Student: The target is a bacterial HD domain-containing protein: MKQVKFTAMENGDQQDYDLLCESFEEYTSNLPKRILDGLIELKTAYEGYQISRYEHSLQTATRAYRNQENEETIVAALVHDIGGTLAPYNHGVLAAAILQPYVSEKICWIVEHHDLFMKYYCGHYLGLDRYAREKYREHPYYQATVDCCHNYDQNSFDPNYDTLPLEFFEPMVRKILARPRHHSPYLEE

The starting design is a 91-residue minibinder: GSANVNSPANIERAKPARAEARRLGQQLVKLAKDFKADPRYASPDNDRAADNIRADAEKVLPMVEATNDEFSLIRTGEEFKFLMQAIRDRM

The two are predicted to dock like this:
């Protein structure tokens, strides 16, 4: 059966929900392609910078890769701005939500808070608190977030940097997104 | 003494790595072109991948000729090998 028998969830039976689990797993197996396509859509997002958000995302990932970061960190660096098209006022939260099932708590935290930490570089010119990140000074992930912003994010606006193409990172993306921490969409944490 | 990256010794030391990076980059350009021309693998995704990888190799090859930094040349060669494998995985 290609679709469930019910028209209201309360009327479904075990066979219906087994089918939905299989259908969901098939649908989610294409998530890496949907993420890669979402990154490509950032090509038009320059927003006054010398390079697009697409190129910025690749440069951030390239810098992480060349600094010998693990694959979760490299993929997080690649994806960290993907929310810019759909959530321009909290894109770190969107990117973290996308990654949360697939990466460590630490990596997810870094991505979620990177916008706040990036204010250190620009906040004082924008009427914002450049030291807003200091409310997290005692947080166990504070220093890792400072380091990622400094070493990979704030310096990734250079059109002359030798940035690797998306296809270099594609195997890592497929590997990280291949197996979520949960195999069924109907299991809860 | 201080090392000069353009000293005769450093230029000589970089030559094998440059030759290997050049060889791999040229192979990568050819592989990407052949892959795109092969109707067995024709698709929008594969065409984009072939074009991006070829363009990257063509951008980087002049840089291979312009540097005497052996570490950078070795790293570039390894990156070219990775990109060749990325094409082969699509076959």
């Amino acid at each position: 059966m290609k679709q469930v028998k019910f028209t209201a969830m309360e009327n479904g039976d075990q066979q219906d929900y087994d089918l939905l689990c299989e259908s969901f797993e098939e649908y989610t197996s294409n998530l890496p392609k949907r993420i890669l396509d979402g990154l490509i859509e950032l090509k038009t997002a320059y927003e006054g910078y010398q390079i697009s958000r697409y190129e910025h995302s690749l440069q951030t990932a390239t810098r992480a890769y060349r600094n010998q970061e693990n694959e979760e960190t490299i993929v997080a660096a690649l994806v960290h701005d993907i929310g810019g098209t759909l959530a321009p006022y909290n894109h770190g939260v969107l990117a973290a939500a996308i990654l949360q099932p697939y990466v460590s708590e630490k990596i997810c935290w870094i991505v979620e808070h990177h916008d706040l930490f990036m204010k250190y570089y620009c906040g004082h010119y924008l009427g914002l608190d450049r030291y807003a990140r200091e409310k997290y000074r005692e947080h166990p992930y504070y220093q890792a977030t400072v380091d990622c912003c400094h070493n990979y994010d704030q310096n990734s606006f250079d059109p002359n940097y030798d940035t690797l193409p998306l296809e270099f990172f594609e195997p890592m993306v497929r590997k990280i997104l291949a197996r979520p921490r949960h195999h069924s969409p109907y299991l809860e944490e | 003494g201080s090392a000069n990256v353009n000293s005769p010794a450093n230029i000589e030391r970089a030559k094998p790595a440059r030759a290997e990076a050049r060889r791999l980059g040229q192979q990568l350009v050819k592989l990407a072109k052949d892959f795109k021309a092969d109707p067995r693998y024709a698709s929008p995704d594969n065409d984009r991948a072939a074009d991006n990888i070829r363009a990257d190799a063509e951008k980087v090859l002049p840089m291979v000729e312009a540097t005497n930094d052996e570490f950078s040349l070795i790293r570039t060669g390894e990156e070219f090998k990775f990109l060749m494998q990325a094409i082969r995985d699509r076959m």

How does it sit?

Tutor: Every structure and outcome here is computed rather than measured. Binder helix 2 runs past the target's K33, I40 and E167 and along its loop at D162 to P165. Helix 3 covers the target's F168 and P171, flanked by salt bridges to its R66 and E170. This design is our first template, the running best on which each step builds.

Student: What does R48D+A49H do in helix 2?

Tutor: It scores far below the template. R48 rested against the target's I40 and A49 against its E167, and the variant has no reliable predicted placement. Added acid or bulk near E167 may be responsible.

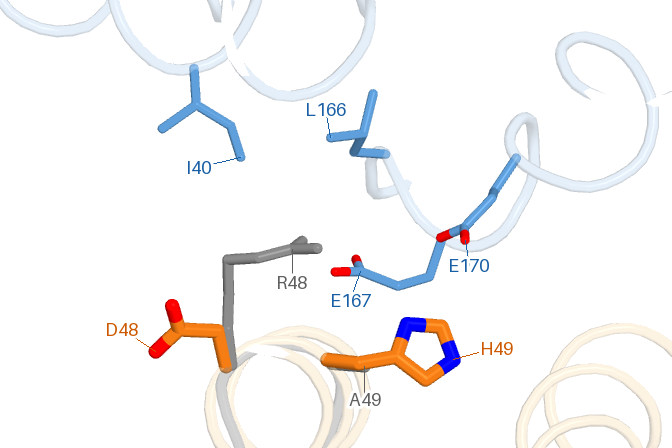
R48D+A49H overlaid on the template's pose, with old side chains gray, new ones orange, and target residues including I40 and E167 blue. In every panel, a dashed line is a polar contact in that particular model; only those that persist from model to model count as bonds in the text.

Student: And F82I+A86I in helix 3?

Tutor: That scores far above the template and replaces it. F82 covered the target's F168 and P171, while A86 only grazed its E167. Now I82 keeps F168, and I86 reaches both F168 and P171. Fuller coverage of this hydrophobic patch probably helps, though neither edit can take sole credit.

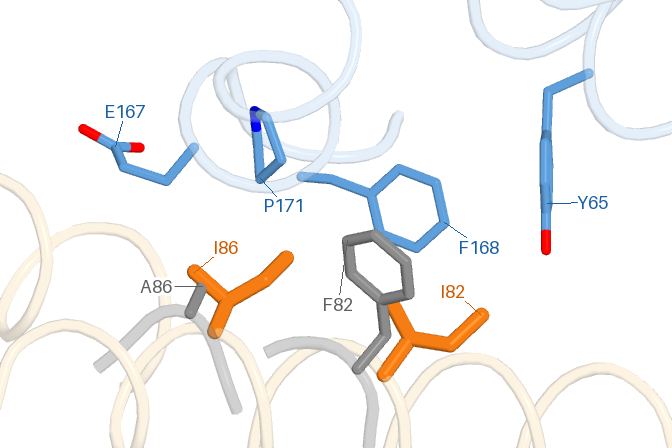
F82I+A86I beside the target's Y65, E167, F168 and P171.

Student: What about K59R+I86R?

Tutor: The pair scores far below the new template. K59 only brushed the target's Y161, whereas I86 lay against its F168 and P171. No convincing complex emerges, plausibly because a charged group suits that patch poorly, but K59R is not separated out.

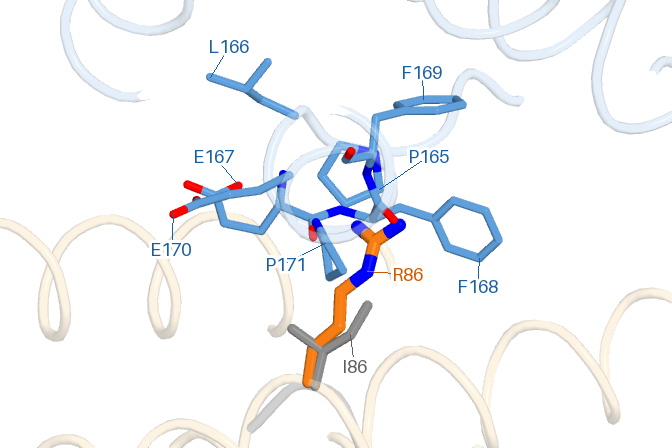
I86R overlaid on the template's pose, near the target's F168 and P171.

Student: How does R48K+N52A fare?

Tutor: It also scores far below. In the template, R48 forms a salt bridge with the target's E167, and N52 hydrogen-bonds to the same residue. Alanine cannot make that bond and lysine has less reach, which may explain why the binder's position becomes uncertain.

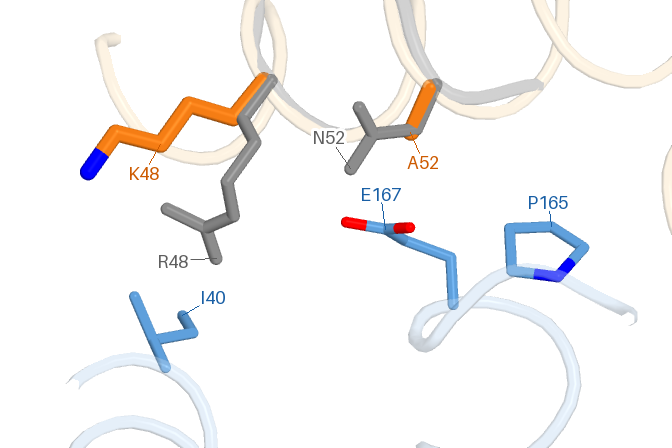
R48K+N52A overlaid on the template's pose, with the target's I40, P165 and E167.

Student: What comes of R48V+E79V+R90Y?

Tutor: This step scores far below the template. R48, E79 and R90 paired with the target's E167, R66 and E170 respectively, and E79 also leaned on its Y65, L164 and F168. Neutral replacements cannot keep those salt bridges, a likely reason that no dependable arrangement is predicted.

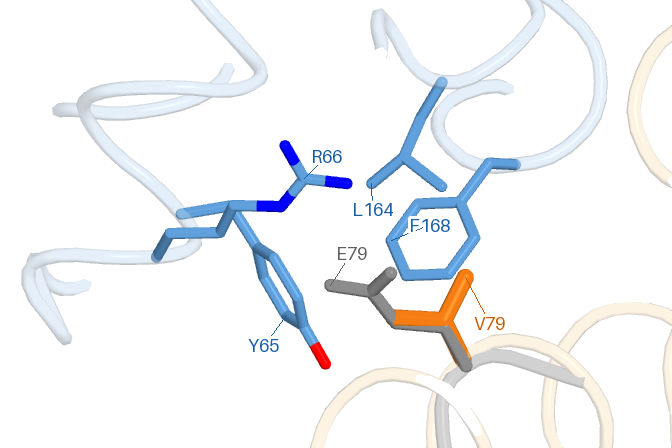
E79V overlaid on the template's pose, among the target's Y65, R66, L164 and F168.

Student: And V60L+R75E+I82L?

Tutor: Together they score far below, with no clear docking. V60 skimmed the target's D162, R75 lay against its like-charged R66, and I82 touched its F168. Glutamate looks attractive beside R66, but any benefit could be masked by lost arginine packing or by either leucine.

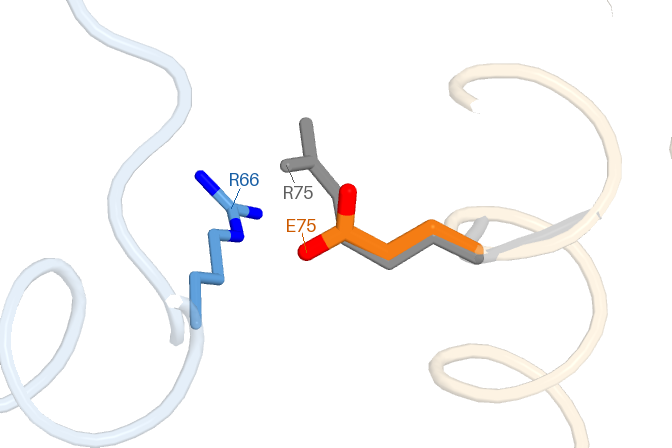
R75E overlaid on the template's pose, next to the target's R66.

Student: What happens with E79G+L83A?

Tutor: The variant scores far below the template. Both original side chains met the target's F168, and E79 also bridged to its R66. Trimming them leaves the placement unresolved, presumably through lost contact surface, and glycine may also loosen helix 3.

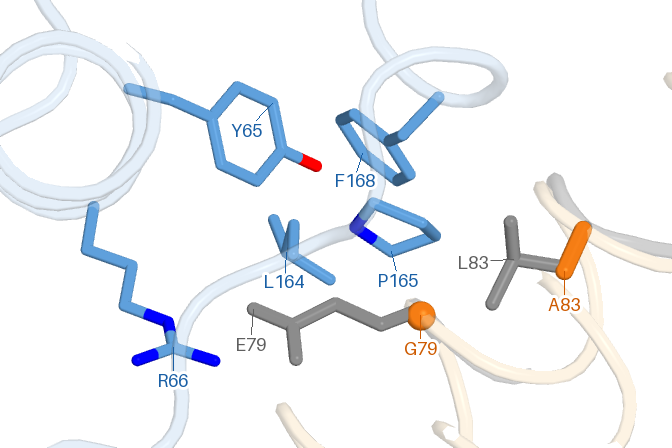
E79G+L83A overlaid on the template's pose, facing the target's R66, L164 and F168.

Student: How about D45S+K59M+I82L?

Tutor: That scores far below too, and yields no trustworthy complex. Serine gives up D45's salt bridge to the target's K33, while K59 had only glancing contact with its Y161. I82L, beside the target's F168, recurs from another losing step, but never appears alone.

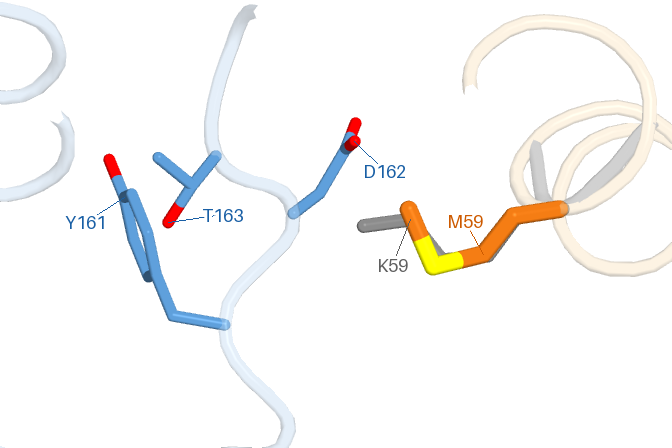
K59M overlaid on the template's pose, by the target's Y161, D162 and T163.

Student: Where does A49R+N52R land?

Tutor: It scores far below the template. A49 and N52 both sat against the target's E167, with N52 hydrogen-bonded to it. Arginines would complement that charge, yet the binder finds no settled position, suggesting they are too large here.

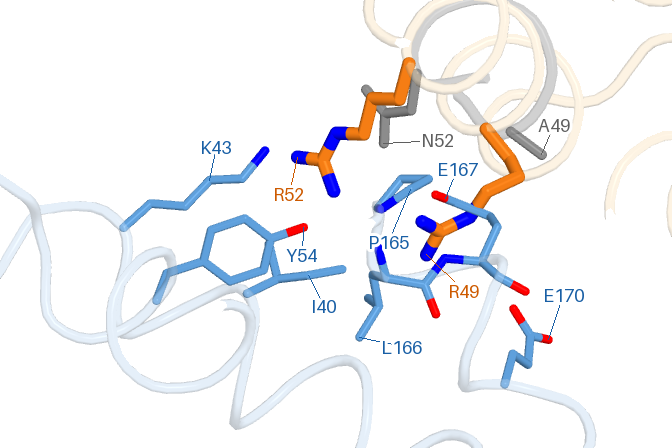
A49R+N52R overlaid on the template's pose, around the target's I40, Y54 and E167.

Student: And L83G+R90K?

Tutor: Again the design scores far below, its placement in doubt. L83 contacted the target's F168, and R90 paired with its E170. Glycine removes a hydrophobic side chain and favors helices poorly; lysine keeps the charge but perhaps not the geometry.

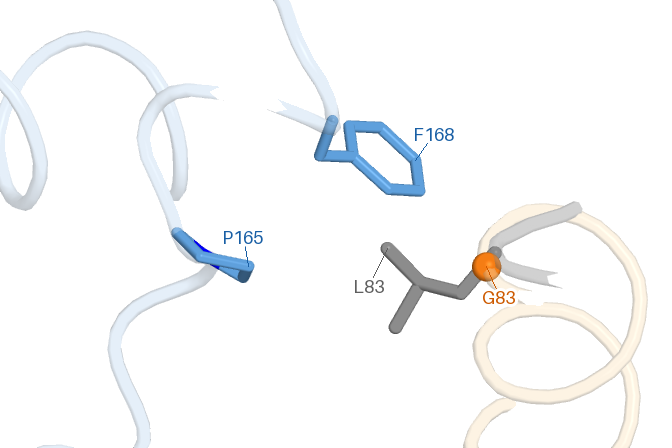
L83G overlaid on the template's pose, opposite the target's P165 and F168.

Student: What does D34E+D45E+M91Q do?

Tutor: It scores far below the template. D34 in helix 1 and M91 at the binder's end had no lasting target contacts, while D45 bridged to the target's K33. Glutamate preserves that charge, so the contacts do not readily explain why the docking becomes unreliable.

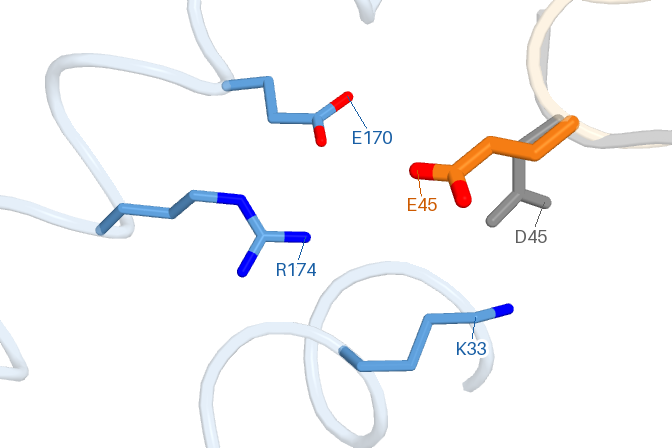
D45E overlaid on the template's pose, with the target's K33, E170 and R174.

Student: What about D56Y+I82K+I86Y?

Tutor: This scores above the template, and all three edits carry forward. D56 touched the target's P165 but held a negative charge near its D162; neutral Y56 lies along T163, L164 and P165. K82 still meets the target's F168. Y86 leaves F168, keeps P171 and adds the target's E167 and E170, hydrogen-bonding to the latter.

Elsewhere, binder E79 is no longer close to the target's D162, though binder R90 approaches its like-charged R174. Less repulsion between acids and broader packing plausibly account for the shared gain.

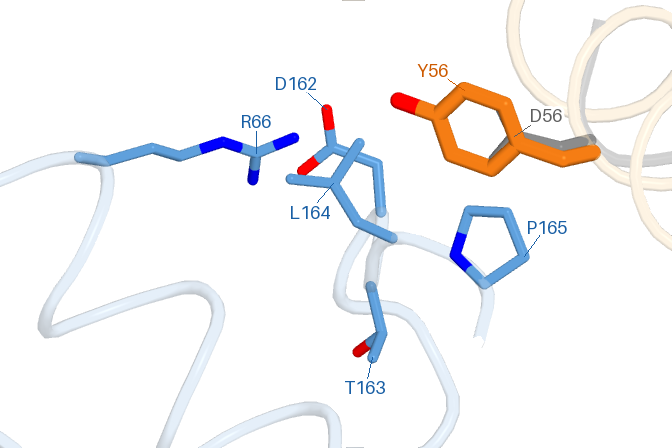
D56Y beside the target's R66 and its loop from D162 to P165.

Student: How does Y56F+K82I compare?

Tutor: It scores above that template and takes its place. F56 keeps tyrosine's contacts with the target's T163, L164 and P165, and I82 keeps lysine's with F168. Less polar side chains may suit these surfaces, though the edits are not tested separately.

Binder K59 also gains a hydrogen bond to the target's P159 backbone, and binder R90 moves clear of its R174. Binder R48 now touches the target's I40, albeit near its positive K33.

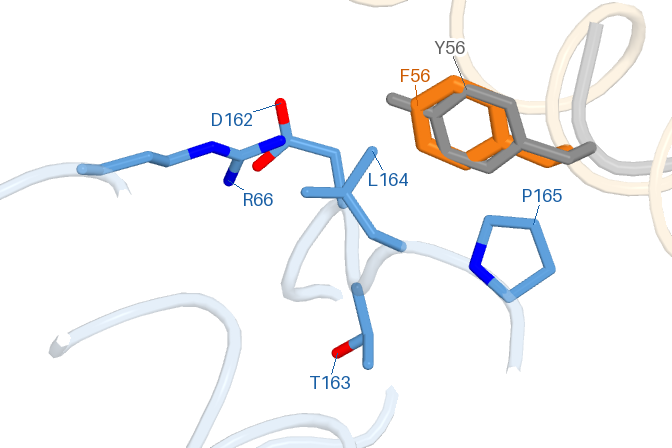
Y56F with the target's D162, T163, L164 and P165.

Student: And M63I+L83I?

Tutor: Those score far below the template. M63 rested on the target's D162, which I63 hardly reaches. I83 retains leucine's contacts with the target's P165 and F168, while binder R90 again nears its R174. Shorter reach or beta-branching within the helices may matter, but these modest contact changes only partly explain so large a drop.

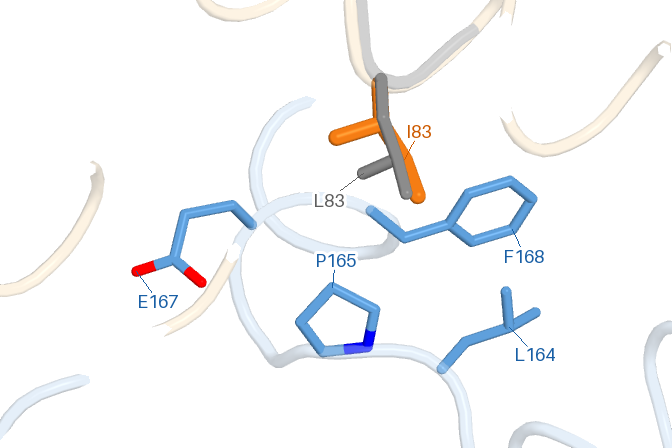
L83I near the target's L164, P165, E167 and F168.

Student: What follows from K59R+M63R?

Tutor: It scores about level with the template, which stays. K59 hydrogen-bonded to the target's backbone at P159 and Y161; R59 keeps the P159 bond and forms a salt bridge with the target's D162. R63 retains methionine's contact with D162, pairs with its charge and bonds to the target's N160 backbone. Binder V60 now meets D162 too, and binder R90 nears the target's R174. The cost of desolvating and ordering the arginines may cancel the new attractions.

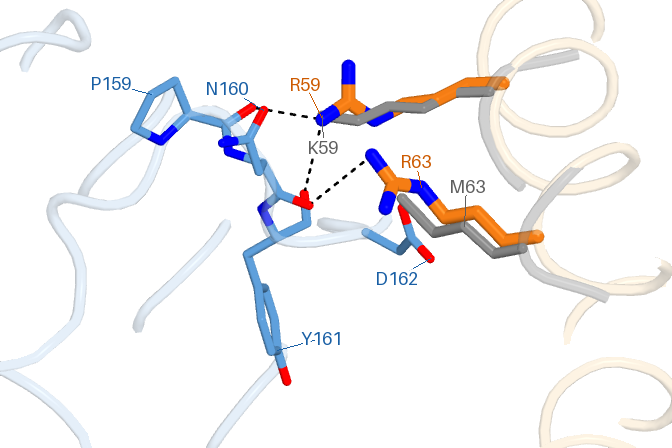
K59R+M63R along the target's P159, N160, Y161 and D162.

Student: Which design is best overall?

Tutor: The template reached through Y56F+K82I. It scores far above the start, from which it differs by D56F+F82I+A86Y: GSANVNSPANIERAKPARAEARRLGQQLVKLAKDFKADPRYASPDNDRAADNIRAFAEKVLPMVEATNDEFSLIRTGEEFKILMQYIRDRM

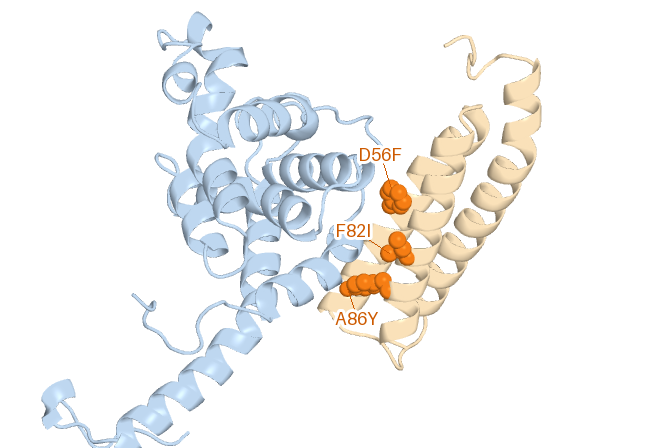
The whole final complex, target pale blue and binder pale orange, with the D56F+F82I+A86Y side chains as orange spheres.

Student: So what does this target want from a binder?

Tutor: The predictions favor a largely hydrophobic center: an aromatic at binder position 56 against the target's T163 to P165, I82 and L83 over its F168, and a large uncharged residue at 86 reaching its P171, with tyrosine also bonding to E170.

Around that center, they favor keeping binder D45, E79 and R90 opposite the target's K33, R66 and E170, small A49 and polar N52 beside its E167, and long side chains at 59 and 63 along its loop.

They disfavor stripping those salt bridges, crowding E167, shrinking L83, or placing an acid at 56 or arginine at 86. Since the edits all come in combinations, each preference for a single position remains an inference.